This walk-through follows a nanobody (VHH) against the REM-1 domain-containing protein from Spizellomyces. The structures and outcomes below were all computed by a structure prediction model, not measured, and real binding may differ.

Target sequence: MSSQEELADALIQQRGREAELDLEVRGLRRTIEVLKNKNASLPNPPEGHTQKIQVLEAAVKDLQRELRRQESEHDEIIERTLSTLRRGSSGSVGGKDLGGGEGGDRK

Starting nanobody, the first baseline, numbered sequentially along the chain: EVQLVESGGGLVQTGGSLRLSCTASGSIIDFNYMGWYRQVPGTQYELVAGIHSGGSTSYEDSVKGRFTISRDNAKNTLYLQMNSLKPEDTGMYYCAGYSLRSRSLSWGQGTQVTVSS

Structure prediction before any mutation:
């Protein structure tokens, strides 16, 4: 098993983790939206709606922080892959590197 | 709906340890995200520690290095190991789980943690 195959596997698994986190954030935000809309339509919202919103908002912030961390790991994997390809090839690589622009949310 | 029940709270002196447990009536595998929250009455809920279904964990800055969240899927239990406790850790601790599949939050009744000087 080559180091290149291991790096490609890592990128695939990393992409899966990011997609999973993104789905969770979107689901949480949808649930928050529904609860906030119900609260706004009532003069005295049910007990627990405000508590649920607080809990869910904290979870969103936590998951967004984790997603940013995963995106950083994605960028690191890409950089290691590019570095490995540069060292392993006397300039014949580069056009097919695994990473180039996919970690491209360079803020 | 899955029921969550917290236990393990109590009175402990500064520097002490407690282990909180959160036991589910159903399978906790269905929760994509679980976390421990705490509240001093009259304040907002604070996320203390979270655990993603993929195993990643996160911690509020003031508890990093002192608290450890873990889950045991076979026992349907979420844990919070709390070491080096401080008076500012005093509060009501709640376990919560969010299921993407059901788009619902389960929330326990809480367990009191009191840290004396």
């Amino acid at each position: 098993m080559s180091s290149q195959e291991e790096l490609a596997d890592a990128l695939i698994q990393q992409r899966g983790r990011e997609a999973e986190l993104d789905l969770e954030v979107r689901g949480l935000r949808r649930t928050i939206e529904v609860l906030k809309n119900k609260n706004a339509s009532l003069p005295n919202p049910p007990e627990g709606h405000t508590q649920k919103i607080q809990v869910l908002e904290a979870a969103v912030k936590d998951l967004q922080r984790e997603l940013r961390r995963q995106e950083s790991e994605h960028d690191e994997i890409i950089e290691r892959t590019l570095s490995t390809l540069r060292r392993g090839s006397s300039g014949s690589v580069g056009g097919k590197d695994l990473g180039g622009g996919e970690g491209g949310d360079r803020k | 709906e899955v029921q969550l029940v917290e236990s393990g709270g109590g009175l402990v002196q500064t520097g002490g340890s407690l282990r909180l447990s959160c036991t589910a009536s159903g399978s906790i595998i269905d929760f994509n995200y679980m976390g421990w929250y705490r509240q001093v009455p009259g304040t907002q809920y604070e996320l203390v520690a979270g655990i993603h279904s993929g195993g990643s964990t996160s911690y509020e800055d003031s508890v990093k290095g002192r608290f450890t969240i873990s889950r045991d899927n076979a026992k349907n239990t979420l844990y919070l190991q709390m070491n080096s406790l401080k008076p500012e850790d005093t509060g009501m601790y709640y376990c919560a789980g969010y299921s993407l599949r059901s788009r619902s939050l389960s929330w326990g009744q809480g367990t009191q943690v009191t840290v004396s000087s």

## Variant 1: Leu105 to Tyr

The first mutation replaced the binder's Leu105, in CDR3, with tyrosine. This variant was predicted to bind worse than the baseline. In the baseline, Leu105 rested against the target's Lys52, Val55 and Leu56, a largely greasy patch. The model could not place the variant with confidence, so Tyr105 has no contacts that can be trusted. A plausible reason is that tyrosine, bulkier and carrying a polar hydroxyl, suited this patch less well than a compact, fully nonpolar leucine. Leu105 was kept.

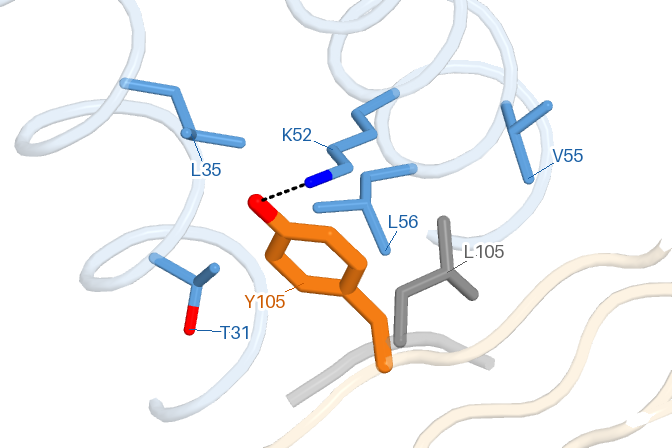
Leu105 to Tyr, with the old side chain in gray, the new one in orange, and the target's Thr31, Leu35, Lys52, Val55 and Leu56 in blue. In every panel, a dashed line is a polar contact in that particular model; only those that persist from model to model count as bonds in the text.

## Variant 2: Tyr33 to Arg

Next, the binder's Tyr33 in CDR1 was changed to arginine. The variant was inferior to the baseline by the score. Tyr33 had touched the target's Ala59 and Leu63 while hydrogen-bonding to its Asp62, so one side chain served both nonpolar and polar neighbors. No reliable arrangement emerged for Arg33. Arginine could in principle pair with the acidic Asp62, but it lacks an aromatic ring, and that loss may have mattered more. Tyr33 stayed in the baseline.

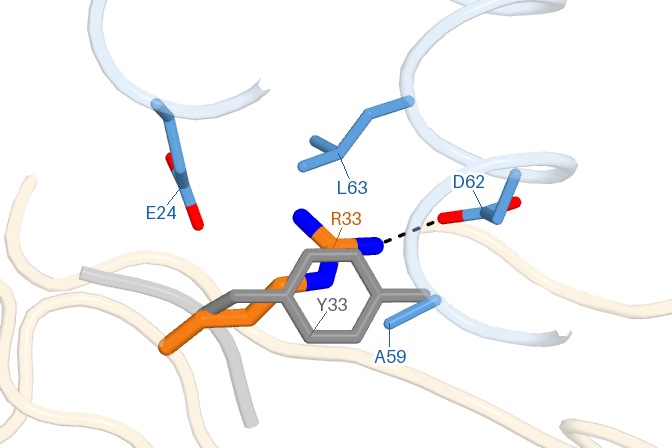
Tyr33 to Arg, shown with the target's Glu24, Ala59, Asp62 and Leu63.

## Variant 3: Tyr98 to Glu

This mutation put glutamate in place of the binder's Tyr98, in CDR3. The result was a poorer predicted binder than the baseline. Tyr98 had been a busy residue: it lay against the target's Gly27, Leu28, Thr31 and Leu56, and hydrogen-bonded both to Thr31 and to the backbone of Gly27. For Glu98, the model offered no dependable position. The likely problem is that a charged, non-aromatic side chain cannot replace a broad ring beside Leu28 and Leu56. The baseline kept Tyr98.

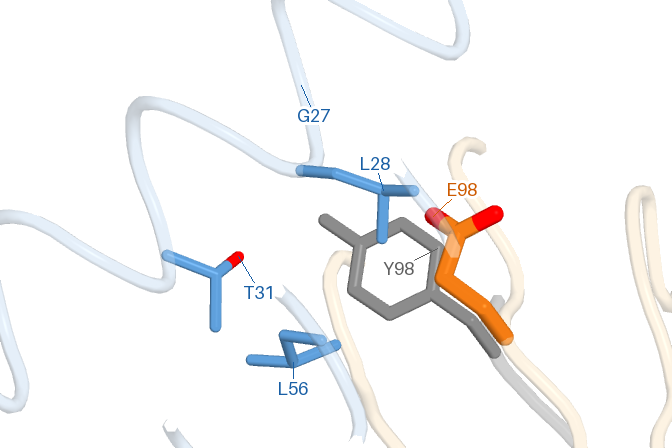
Tyr98 to Glu, shown with the target's Gly27, Leu28, Thr31 and Leu56.

## Variant 4: Ser58 to Phe

Here the binder's Ser58, in CDR2, became phenylalanine. The variant was predicted to bind worse than the baseline. Ser58 had made one contact, a hydrogen bond to the target's Asp62. The model was unsure where the altered binder would sit, so nothing firm can be said about Phe58's surroundings. Still, phenylalanine's side chain cannot form that kind of hydrogen bond, and a large greasy ring is probably a poor partner for a charged aspartate. Ser58 was retained.

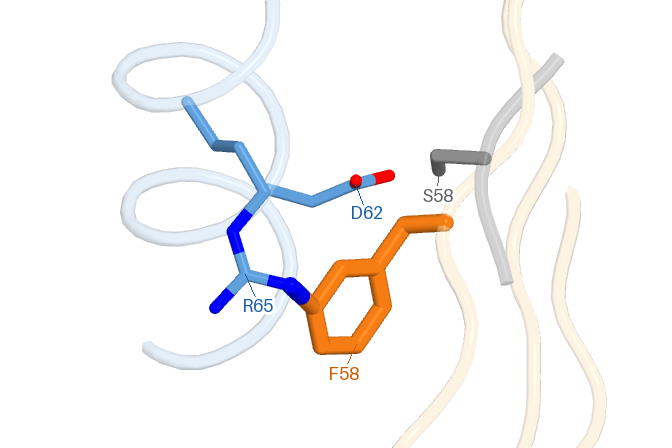
Ser58 to Phe, shown with the target's Asp62 and Arg65.

## Variant 5: Leu100 to Tyr

The binder's Leu100, also in CDR3, was swapped for tyrosine. By the score, this variant was inferior to the baseline. Leu100 had met the target's Leu23, a simple contact between two nonpolar side chains. Once more the prediction was too uncertain to show what the new residue touched. The added size and polarity of tyrosine may have been unwelcome next to Leu23, though without a trustworthy structure this remains a guess. Leu100 remained in the baseline.

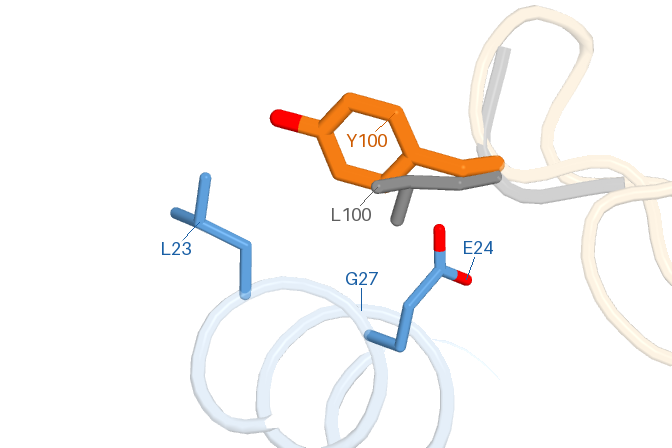
Leu100 to Tyr, shown with the target's Leu23, Glu24 and Gly27.

## Variant 6: Tyr98 to Trp

Position 98 in CDR3 was revisited, this time with tryptophan replacing the binder's tyrosine. The variant was a better predicted binder than the baseline. Trp98 kept its contacts with the target's Gly27, Leu28 and Leu56 and added one with Glu24. It gave up Tyr98's hydrogen bonds to Thr31 and to the backbone of Gly27, as well as the packing against Thr31. Elsewhere, the binder's Asn32 gained a hydrogen bond to Glu24. The larger aromatic surface of tryptophan probably outweighed the lost polar contacts. Trp98 was carried forward into the new baseline.

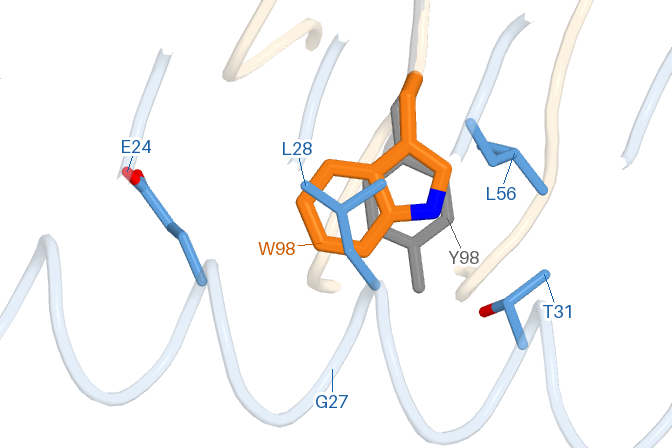
Tyr98 to Trp, shown with the target's Glu24, Gly27, Leu28, Thr31 and Leu56.

## Variant 7: Gly54 to Ser

With Trp98 in place, the binder's Gly54 in CDR2 was mutated to serine. This variant was predicted to bind worse than the baseline. Gly54 had no lasting contact with the target, and the model did not settle on a clear placement for Ser54. The contacts therefore do not explain the result. Glycine is the most flexible residue, so a change in the loop's own shape is possible, but nothing here demonstrates it. Gly54 was left as it was.

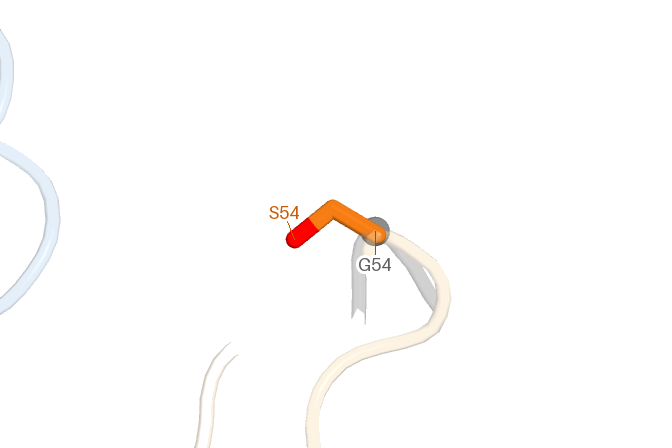
Gly54 to Ser, with no target residue close enough to be drawn.

## Variant 8: Tyr33 to Leu

The binder's Tyr33 in CDR1 was tested again, now as leucine. The variant was far inferior to the baseline by the score. In the baseline, Tyr33 touched the target's Ala59, Asp62 and Leu63 and hydrogen-bonded to Asp62. Leu33 could not be located with any certainty. Leucine is nonpolar enough for Ala59 and Leu63, but it has neither an aromatic ring nor a group able to hydrogen-bond with Asp62. Losing both together is a reasonable explanation for the large predicted drop. Tyr33 was kept.

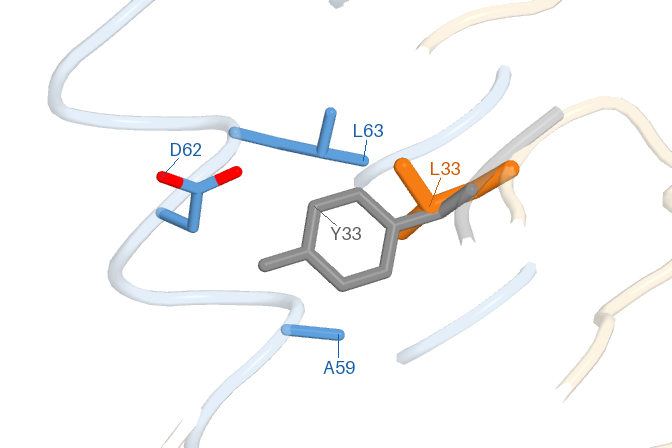
Tyr33 to Leu, shown with the target's Ala59, Asp62 and Leu63.

## Variant 9: Gly50 to Arg

This mutation turned the binder's Gly50, in CDR2, into arginine. It made a much poorer predicted binder than the baseline. Gly50 had only grazed the target's Asp62, and the model proposed no firm position for the variant. Arginine's positive charge might look attractive beside an aspartate, yet it brought no predicted benefit. The likeliest obstacle is size: a long side chain was introduced where there had been none, close to the target surface. The baseline held on to Gly50.

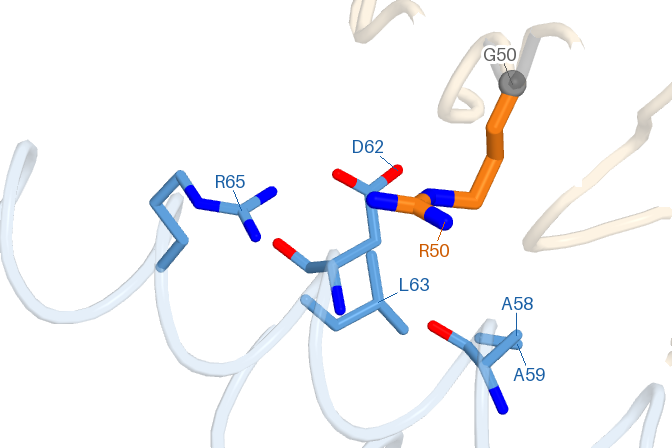
Gly50 to Arg, with the variant laid onto the earlier design's pose and the target's Ala58, Ala59, Asp62, Leu63 and Arg65 shown.

## Variant 10: Arg103 to Leu

In CDR3, the binder's Arg103 was replaced by leucine. The variant was predicted to bind far better than the baseline. Arg103 had sat close to the target's Arg30, placing two positive charges near each other. Leu103 instead rested against Gly27, and its backbone formed a hydrogen bond to Thr31. One contact was lost elsewhere, between the binder's Gln44 and the target's Gln54. Removing the charge repulsion while adding a nonpolar contact probably accounts for much of the gain. Leu103 joined Trp98 in the new baseline.

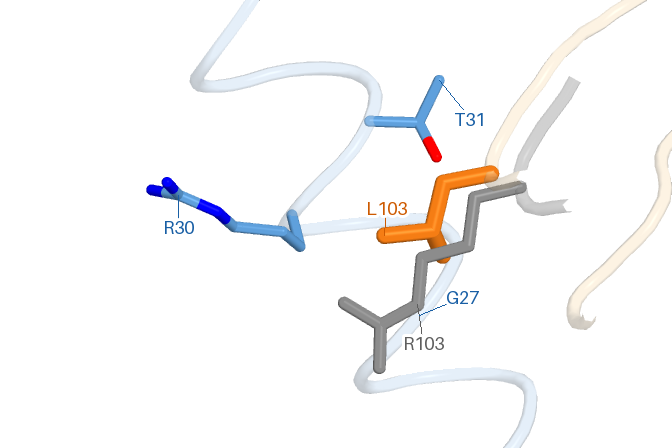
Arg103 to Leu, shown with the target's Gly27, Arg30 and Thr31.

## Variant 11: Trp98 to Tyr

With Leu103 present, the binder's Trp98 was returned to tyrosine. The variant was a poorer predicted binder than the baseline. Trp98 had touched the target's Glu24, Gly27, Leu28 and Leu56 and, in this baseline, hydrogen-bonded to Thr31. Tyr98 kept the Thr31 bond, regained the one to the backbone of Gly27 and packed against Thr31, but lost Glu24. The binder's Asn32 and His52 also lost hydrogen bonds to Glu24, and its Tyr45 lost one to Gln51, while Tyr45 gained contact with Val55 and Leu100 with Glu24. As before, tryptophan's larger aromatic surface seems to be what counted. Trp98 stayed.

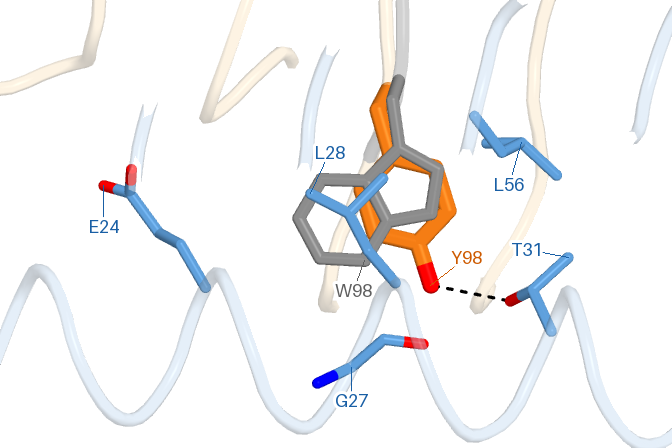
Trp98 to Tyr, shown with the target's Glu24, Gly27, Leu28, Thr31 and Leu56.

## Variant 12: Tyr33 to Asp

Aspartate was then placed at the binder's position 33, in CDR1. By the score, the variant was far inferior to the baseline. Tyr33's contacts with the target's Ala59 and Asp62 disappeared, including the hydrogen bond, and only Leu63 was still touched. Asp33 also came close to Glu24, another negative charge. The binder's His52 and Ser53 picked up new hydrogen bonds, to Asp62 and Glu24, but Tyr37 and Tyr45 lost theirs, to the backbone of Val55 and to Gln51. An acidic side chain facing an acidic part of the target is the probable cause. Tyr33 was retained.

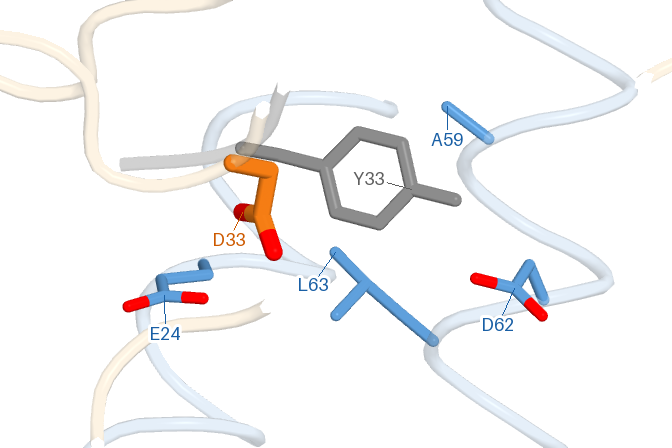
Tyr33 to Asp, shown with the target's Glu24, Ala59, Asp62 and Leu63.

## Variant 13: Asn32 to His

The neighboring CDR1 residue, the binder's Asn32, was changed to histidine. This variant was predicted to bind far worse than the baseline. Asn32 had both touched and hydrogen-bonded to the target's Glu24; His32 kept the touch but not the bond. The binder's His52 also let go of Glu24 entirely, while Trp107 gained contact with Lys52. A weaker polar hold on Glu24 may have contributed, though the contacts alone hardly account for so large a drop. Asn32 was kept.

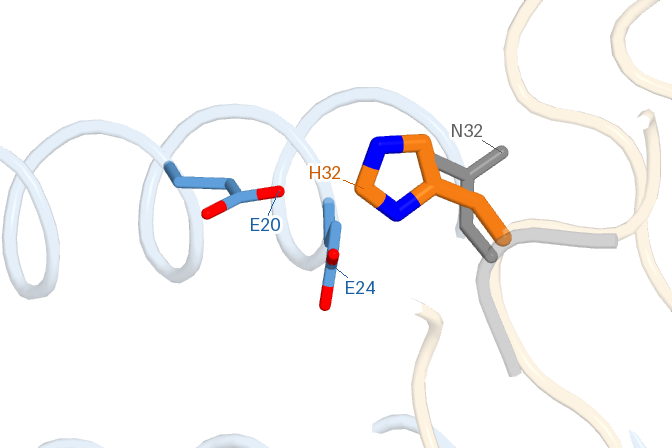
Asn32 to His, shown with the target's Glu20 and Glu24.

## Variant 14: His52 to Arg

In CDR2, the binder's His52 was mutated to arginine. The variant was superior to the baseline by the score. His52 had touched the target's Leu21 and Glu24 and hydrogen-bonded to Glu24. Arg52 stayed against Leu21, reached Leu63 and formed a salt bridge with Glu24. The binder's Tyr45 gained a backbone hydrogen bond to Gln54, while Asn32 lost its hydrogen bond to Glu24 and Ser56 lost one to Glu66. Pairing a positive charge with Glu24 likely helped more than those losses hurt. Arg52 entered the baseline beside Trp98 and Leu103.

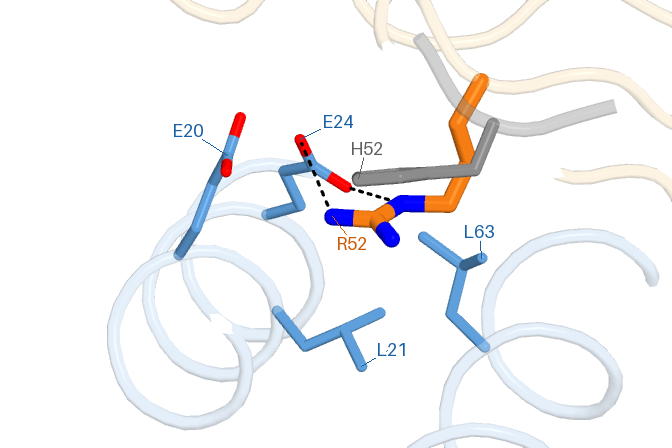
His52 to Arg, shown with the target's Glu20, Leu21, Glu24 and Leu63.

## Variant 15: Tyr33 to Arg

The earlier arginine mutation at the binder's position 33 was repeated on this newer baseline. Again the variant was predicted to bind worse. This time the model showed contacts: Arg33 formed a salt bridge with the target's Asp62 and touched Ala59, but no longer met Leu63. Three other binder residues lost contacts: Asn32 with Glu24, Tyr37 with the backbone of Val55, and Leu47 with Ala58. The salt bridge evidently did not make up for the aromatic ring and the surrounding losses. Tyr33 remained.

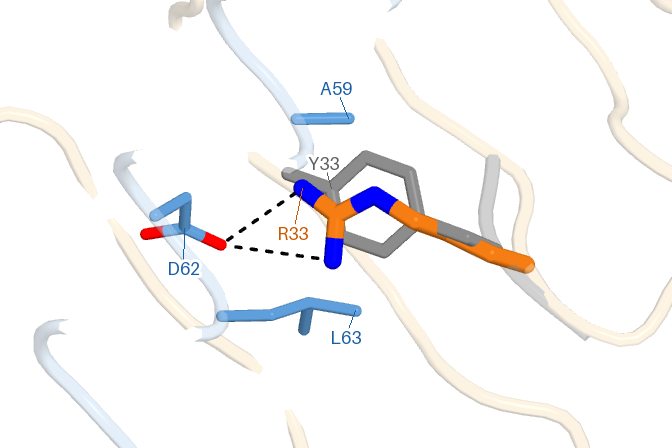
Tyr33 to Arg on the newer baseline, shown with the target's Ala59, Asp62 and Leu63.

## Variant 16: Arg52 to Lys

Finally, the binder's Arg52 in CDR2 was changed to lysine, which has the same charge. The variant was a far poorer predicted binder than the baseline. Arg52 had bridged to the target's Glu24 and touched Leu21 and Leu63. Where Lys52 would lie was left unresolved. Since the positive charge was preserved, charge alone cannot explain arginine's advantage; its larger head group, able to make more hydrogen bonds, may be part of it. Arg52 was kept.

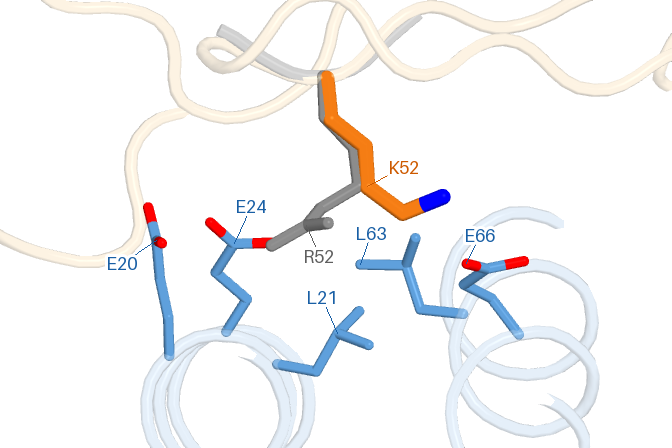
Arg52 to Lys, with the variant laid onto the earlier design's pose and the target's Glu20, Leu21, Glu24, Leu63 and Glu66 shown.

## The final design

The best design overall was the baseline left standing after variant 14, carrying Tyr98 to Trp, Arg103 to Leu and His52 to Arg. It was predicted to bind far better than the starting nanobody.

Final nanobody sequence: EVQLVESGGGLVQTGGSLRLSCTASGSIIDFNYMGWYRQVPGTQYELVAGIRSGGSTSYEDSVKGRFTISRDNAKNTLYLQMNSLKPEDTGMYYCAGWSLRSLSLSWGQGTQVTVSS

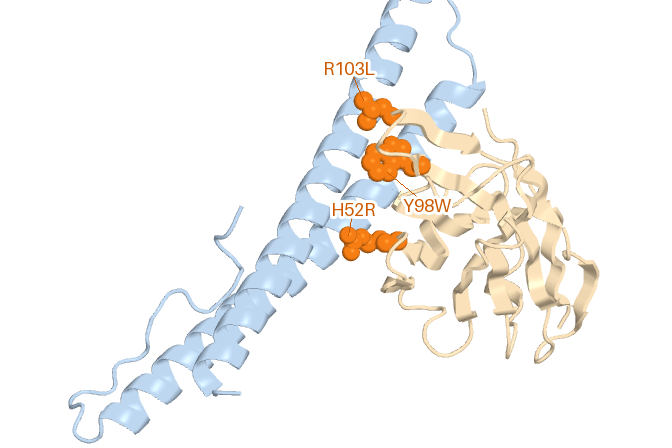
The whole final complex, with the target in pale blue, the binder in pale orange, and the side chains that differ from the start as orange spheres.

## What this target wants from a binder

The predictions favor a large aromatic residue at binder position 98, against the target's Gly27, Leu28 and Leu56. Tryptophan ranked above tyrosine in both comparisons, and glutamate did poorly. At position 103, near the target's Arg30, they favor nonpolar leucine over a second positive charge.

Position 52 favors arginine, which reaches Glu24, Leu21 and Leu63; histidine ranked lower, and lysine did not substitute for it. Position 33 favors tyrosine, which combines a ring with a hydrogen bond to Asp62. Leucine, aspartate and arginine all ranked lower there, even when arginine formed a salt bridge.

Smaller roles also appear worth protecting: Leu105 against Lys52, Val55 and Leu56, Ser58 bonded to Asp62, and Asn32 beside Glu24. Each rests on a single substitution, as does Leu100, which is not among the final design's contacts. Glycine is favored at positions 50 and 54, though the reason at 54 is unclear.

In general, the predictions advise against acidic side chains near Glu24, positive ones near Arg30, and added bulk at Gly50. They also caution that a new charge pair is not enough if it costs a well-fitted aromatic contact.